Scientist: A phenylalanine on a helix of the target, an ABM domain-containing protein, sits ringed by side chains of an 81-residue minibinder.

The target is: MSTEPVCVISIRPKEGKFTELLNFVSPTLKEIQENVAGVVHAYEFVVSGKEEVIVLERFRSNNAMFNYFNSDYHEGLVNKLLPLAQEPIDIRSSANLDQLQDWKSGSQGGHFTV

The starting binder is: MTEEEIREAKRRYPRAMALAKRSYIIVLQAVNIQQLFGDEEKTKEFLRSMAKRKGIPLSEEDIEDVVRYAKWVLELRRRKQ

Here is the predicted structure of the unmutated complex.
Amino acid sequence: MSTEPVCVISIRPKEGKFTELLNFVSPTLKEIQENVAGVVHAYEFVVSGKEEVIVLERFRSNNAMFNYFNSDYHEGLVNKLLPLAQEPIDIRSSANLDQLQDWKSGSQGGHFTV
Amino acid sequence: MTEEEIREAKRRYPRAMALAKRSYIIVLQAVNIQQLFGDEEKTKEFLRSMAKRKGIPLSEEDIEDVVRYAKWVLELRRRKQ
Repeated sequence: MSTEPVCVISIRPKEGKFTELLNFVSPTLKEIQENVAGVVHAYEFVVSGKEEVIVLERFRSNNAMFNYFNSDYHEGLVNKLLPLAQEPIDIRSSANLDQLQDWKSGSQGGHFTV
Repeated sequence: MTEEEIREAKRRYPRAMALAKRSYIIVLQAVNIQQLFGDEEKTKEFLRSMAKRKGIPLSEEDIEDVVRYAKWVLELRRRKQ
């Protein structure tokens, strides 16, 4: 069972908040990578030509992702993020990288929608 | 989701949609947990824990409606592939 599930988050800043969003996300991802049990990688990148930040988080197991999403720490991060971001924030998870193919195809410069 | 799908969600899963108005993140994450585990009981566990953490009273009927909504959303995504 080789599952290192991936969570992909697409964040579009509120008007005038792009720099502030980047200043929040970058150090937060470093903090996550260093301190959250079960996180393998936490990366960010900016979508070329758009005010959109993509965050990719990879976990050692489904339970690691579950525990992170279900933590006070994660809730605190969301509460700090919401004032900076347009709603809805798009969060999708995948049991493997094949499911990210649909995200990449449909989110060129956009976001996933539920 | 299209406007038609949103209207259908409101008709079919009114308790899930009411929760989403309070916190769309809870409902969105429930969909992701259902996708990740494929197990209703894991999704219910997530919802109960999140509700307790946020101080949101959820009945078992609310929780079941959210689970049904999550499965419906995942089916919609599958059909669009």

Colleague: All structures and binding effects here are computed, and none has been tested experimentally.

Scientist: In the binder, is Q to M at position 29, with Q to N at position 35, harmful or helpful?

Colleague: Very harmful, by prediction. On binder helix 3, Q29 rests against target F69 and I91, while Q35 grazes target S93. The mutant has no reliable placement, so its contacts are unknown.

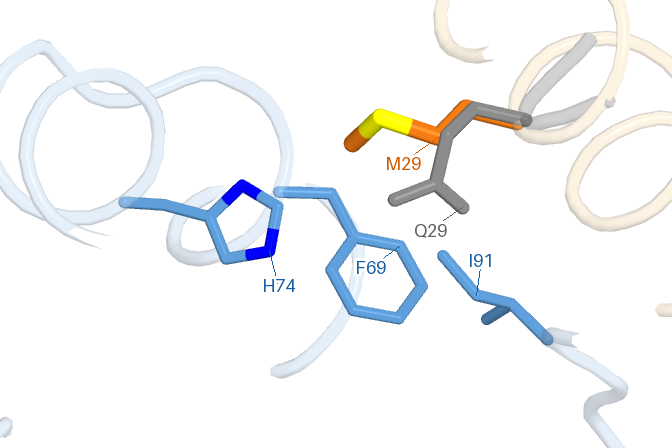
Q to M at position 29 on the earlier pose, with the old side chain gray, the new orange, and target F69, H74 and I91 blue. The close-ups each come from a single predicted structure, whose polar contacts are dashed; a bond that most other predictions lack is treated as absent in the text.

Scientist: Does L to A at position 28, with R to D at position 77, improve binding, or is it a liability?

Colleague: It's a serious predicted liability. Binder L28 touches target I91 and V114, and R77, on helix 5, lies beside target R92. Lost hydrophobic bulk may outweigh any relief of charge repulsion, but no dependable complex emerges.

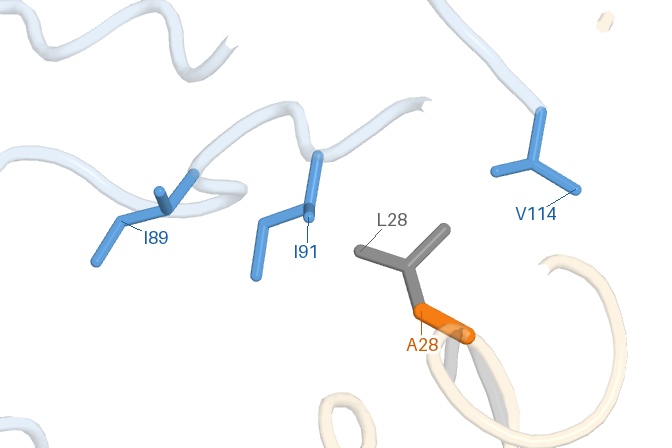
L to A at position 28, overlaid near target I89, I91 and V114.

Scientist: After N to T at position 32 and Q to N at position 35, does binding go down?

Colleague: No, predicted binding rises sharply, and this becomes the working design. Position 32 trades a hydrogen bond to the backbone of target I91 for packing against M65 and F69, which plausibly suits threonine's methyl group. The shorter binder N35 hydrogen-bonds to target S93, backbone included. Neither mutation earns the credit alone.

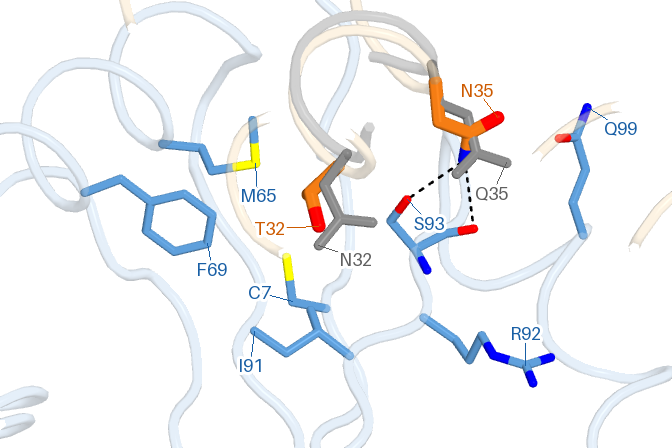
N to T at position 32 and Q to N at position 35, with target M65, F69, I91 and S93.

Scientist: Will the target be bound less tightly after Q to W at position 29 and K to H at position 54?

Colleague: Yes, far less tightly in the model, with no trustworthy pose. Binder Q29 hydrogen-bonds to target H74, and K54, on helix 4, forms a salt bridge with target E75. Tryptophan may crowd the site, and histidine is mostly uncharged.

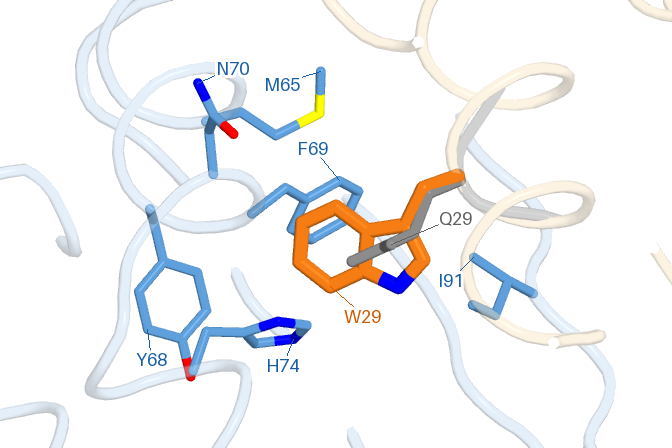
Q to W at position 29, overlaid near target F69 and H74.

Scientist: How would L to F at position 36, with R to N at position 53, change the interaction?

Colleague: It is expected to weaken it greatly, leaving the placement uncertain. Binder L36 nestles against target P5, M65 and S93, where a ring may not fit. Asparagine cannot reproduce binder R53's salt bridge to target D72.

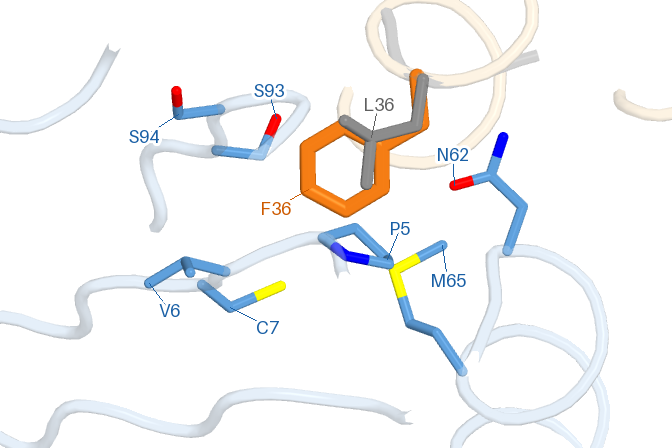
L to F at position 36, overlaid near target P5, M65 and S93.

Scientist: What is the net effect of Y to V at position 24 and M to H at position 50?

Colleague: A large loss in computed binding. Binder Y24 lies against target L82, E87 and P88 and hydrogen-bonds to the backbone of I89. Valine keeps no lasting contact, probably for lack of reach. Binder H50, like the methionine, only brushes target N70.

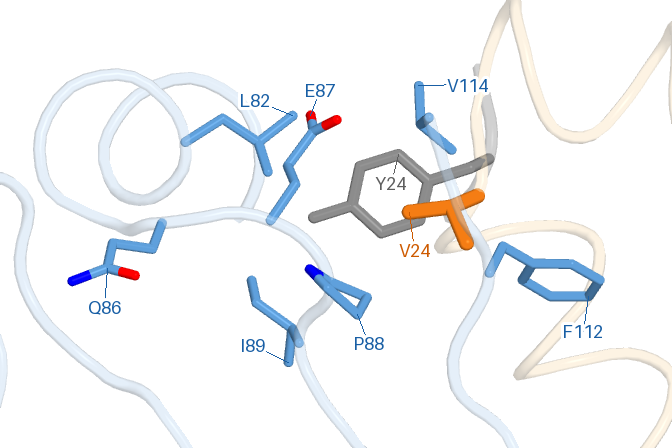
Y to V at position 24, with target L82, E87, P88 and I89.

Scientist: Is R to W at position 53, with K to N at position 54, harmful or helpful?

Colleague: Very harmful, the prediction suggests, and no clear pose remains. The binder gives up the positive charges that pair with target D72 and E75, a likely cause.

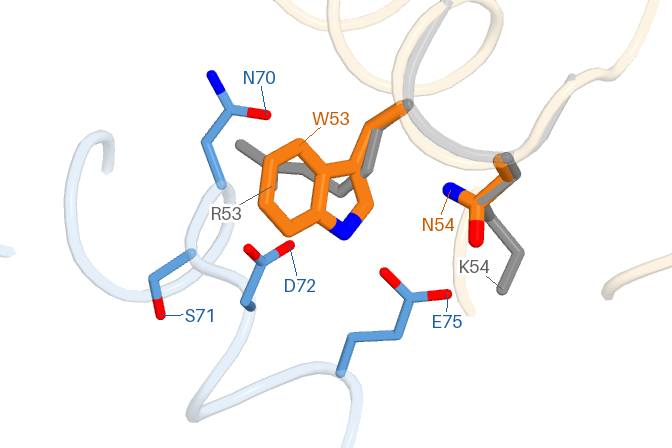
R to W at position 53 and K to N at position 54, overlaid near target D72 and E75.

Scientist: Does L to T at position 36, with F to Q at position 37, improve binding, or is it a liability?

Colleague: It's a major liability in the model, which cannot place it reliably. Binder L36 covers target P5 and M65, and binder F37 meets target N62, N63 and F66. Polar replacements probably cover that patch poorly.

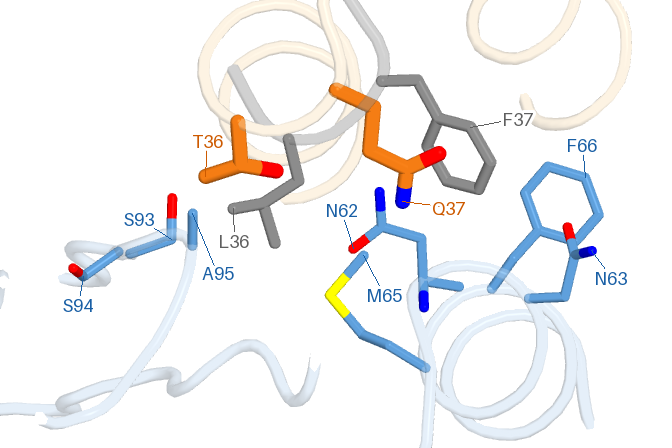
L to T at position 36 and F to Q at position 37, overlaid near target N62, M65 and F66.

Scientist: After I to W at position 33 and R to K at position 53, does binding drop?

Colleague: Yes, predicted binding drops steeply, with no settled pose. Binder I33 presses on target F66, where tryptophan may be too large. Lysine keeps the charge but may not span target D72 and the N70 backbone as arginine does.

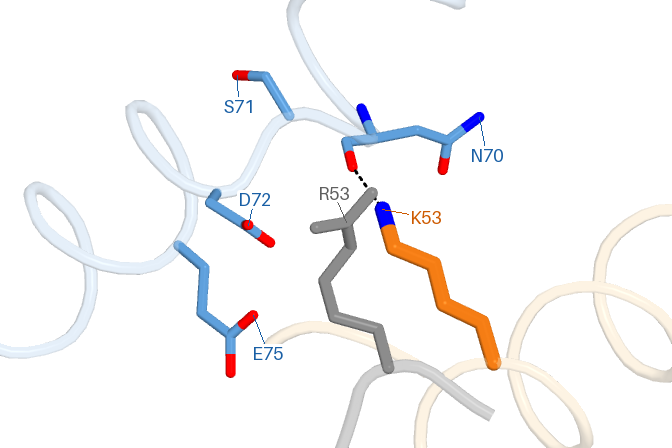
R to K at position 53, with target N70, S71 and D72.

Scientist: Will the target be held less tightly after L to N at position 28 and L to F at position 36?

Colleague: Yes, much less tightly, by prediction, and the pose is doubtful. Binder L28's greasy contact with target I91 would suit asparagine poorly. Both designs with binder F36 fare badly, though neither isolates it.

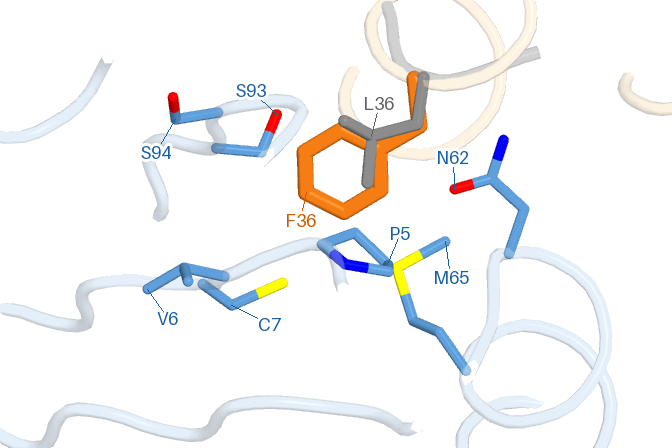
L to F at position 36, overlaid near target P5, N62 and M65.

Scientist: How would Y to R at position 24, with L to E at position 76, change the interaction?

Colleague: It would weaken it greatly, as modelled. Binder R24 keeps only target P88, losing tyrosine's broader packing and its hydrogen bond. Position 76 makes no stable target contact either way, so any effect there is presumably indirect.

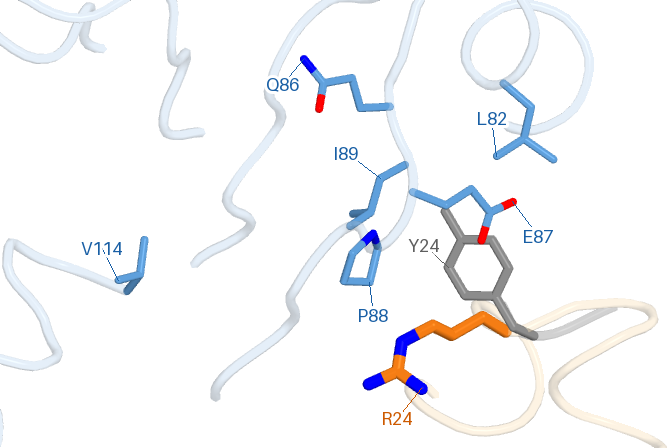
Y to R at position 24, with target L82, P88 and I89.

Scientist: What is the net effect of I to L at both positions 25 and 33?

Colleague: A large predicted loss, without a dependable pose. Binder I25 sits on target V78 and L82, and binder I33 on target F66. Leucine is similarly hydrophobic but branches differently, so shape seems to matter at one or both.

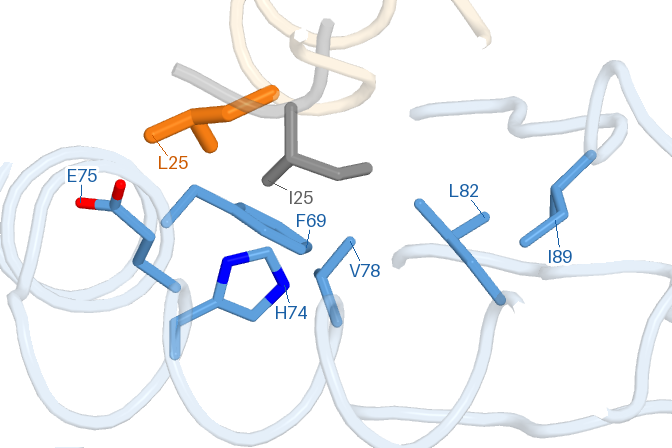
I to L at position 25, with target V78 and L82.

Scientist: Is F to H at position 37, with E to Q at position 45, harmful or helpful?

Colleague: Very harmful, computationally, with the placement unresolved. Binder F37 and E45 both flank target F66. Histidine's smaller, polar ring may partner it poorly, while the contacts say little about glutamine.

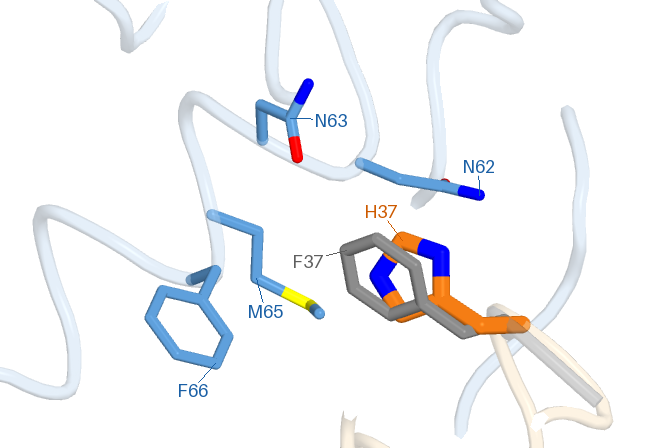
F to H at position 37, overlaid near target N62, N63 and F66.

Scientist: Does I to P at position 25, with N to I at position 35, improve binding, or is it a liability?

Colleague: It's a severe predicted liability, yielding no credible complex. Proline may distort helix 3 opposite target V78 and L82, and isoleucine's side chain cannot hydrogen-bond to target S93.

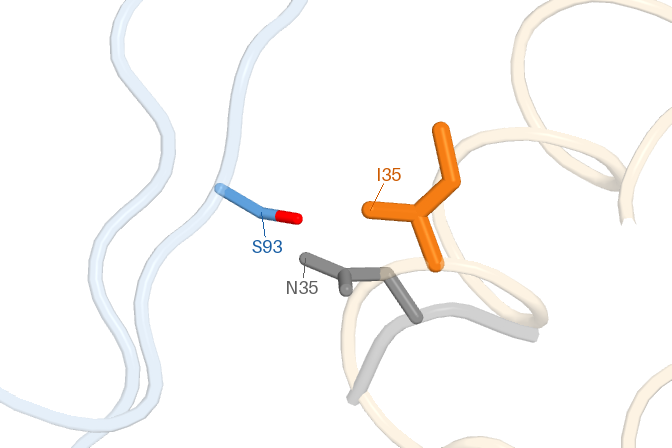
N to I at position 35, overlaid near target S93.

Scientist: After I to D at position 25 and R to K at position 77, does binding fall?

Colleague: Yes, modelled binding falls a long way, and the pose is unclear. Aspartate would put charge against hydrophobic target V78 and L82, which is probably costly, while lysine retains the like charge near target R92.

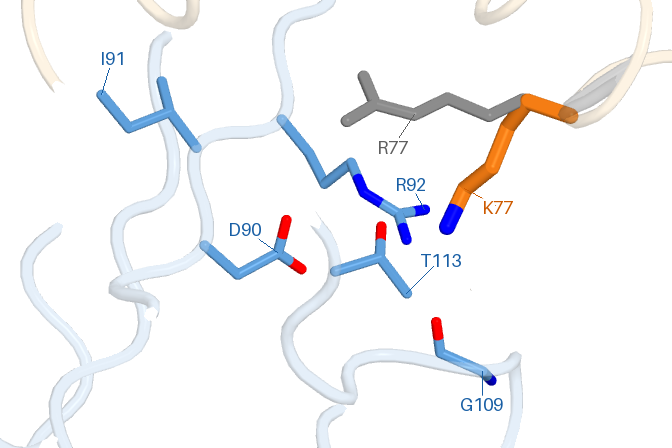
R to K at position 77, overlaid near target D90 and R92.

Scientist: Will the target be bound less tightly after Y to N at position 24 and K to F at position 42?

Colleague: Yes, far less tightly, by prediction, with no firm placement. Asparagine probably cannot replace tyrosine's ring along target L82 and P88. Binder K42 leans on target F66, and how phenylalanine would sit there is unknown.

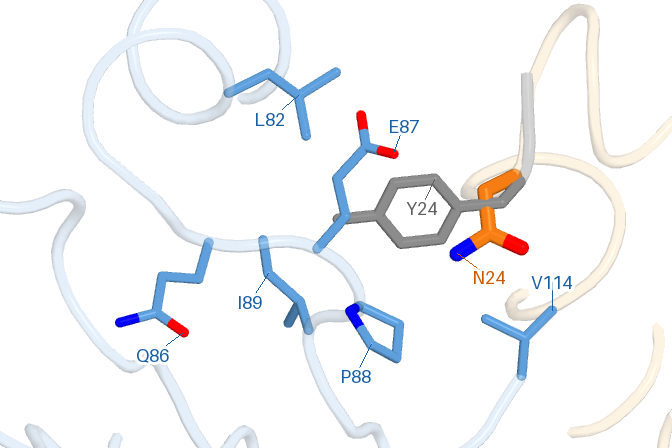
Y to N at position 24, overlaid near target L82, E87 and P88.

Scientist: How would K to I at position 42, with M to R at position 50, change the interaction?

Colleague: It is predicted to strengthen it, and both mutations join the working design. Binder I42 keeps the contact with target F66. Where methionine only skims target F69 and N70, binder R50 hydrogen-bonds to the N70 backbone and forms a salt bridge with target E75. That may help, though neither mutation is isolated. The pose also shifts, moving binder Y24's hydrogen bond from target I89 to E87.

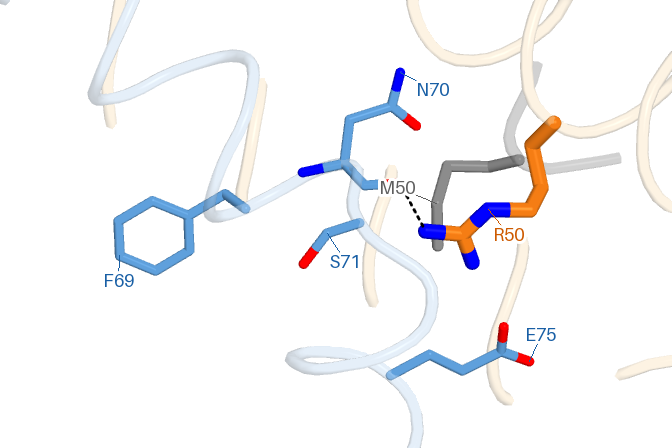
M to R at position 50, with target F69, N70 and E75.

Scientist: Which design is best overall?

Colleague: The one carrying T32, N35, I42 and R50, predicted to bind far better than the start: MTEEEIREAKRRYPRAMALAKRSYIIVLQAVTIQNLFGDEEITKEFLRSRAKRKGIPLSEEDIEDVVRYAKWVLELRRRKQ

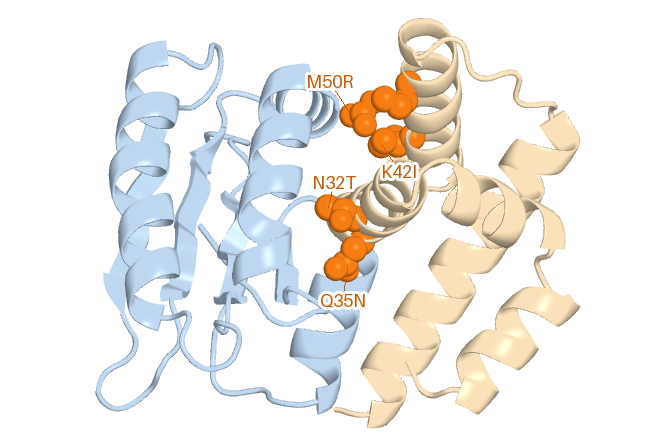
The final complex, with the target pale blue, the binder pale orange, and changed side chains as orange spheres.

Scientist: What does this target want from a binder?

Colleague: The predictions favor surrounding target F66 with well-fitted hydrophobic side chains, here binder I33, F37, I42 and F46, with L36 nearby. They favor binder Y24, I25 and L28 over the patch around target V78 and L82, and long positive side chains at binder positions 50, 53 and 54 facing target D72 and E75. Binder Q29 and N35 supply amides for hydrogen bonds. Binder T32 stays, though its packing does not persist in the final pose.

They disfavor replacing the binder's Y24, making its hydrophobic positions polar, removing the positive charges at 53 and 54, or adding large rings at 29, 33 or 36. Because the mutations come in pairs, each single-position preference is an inference.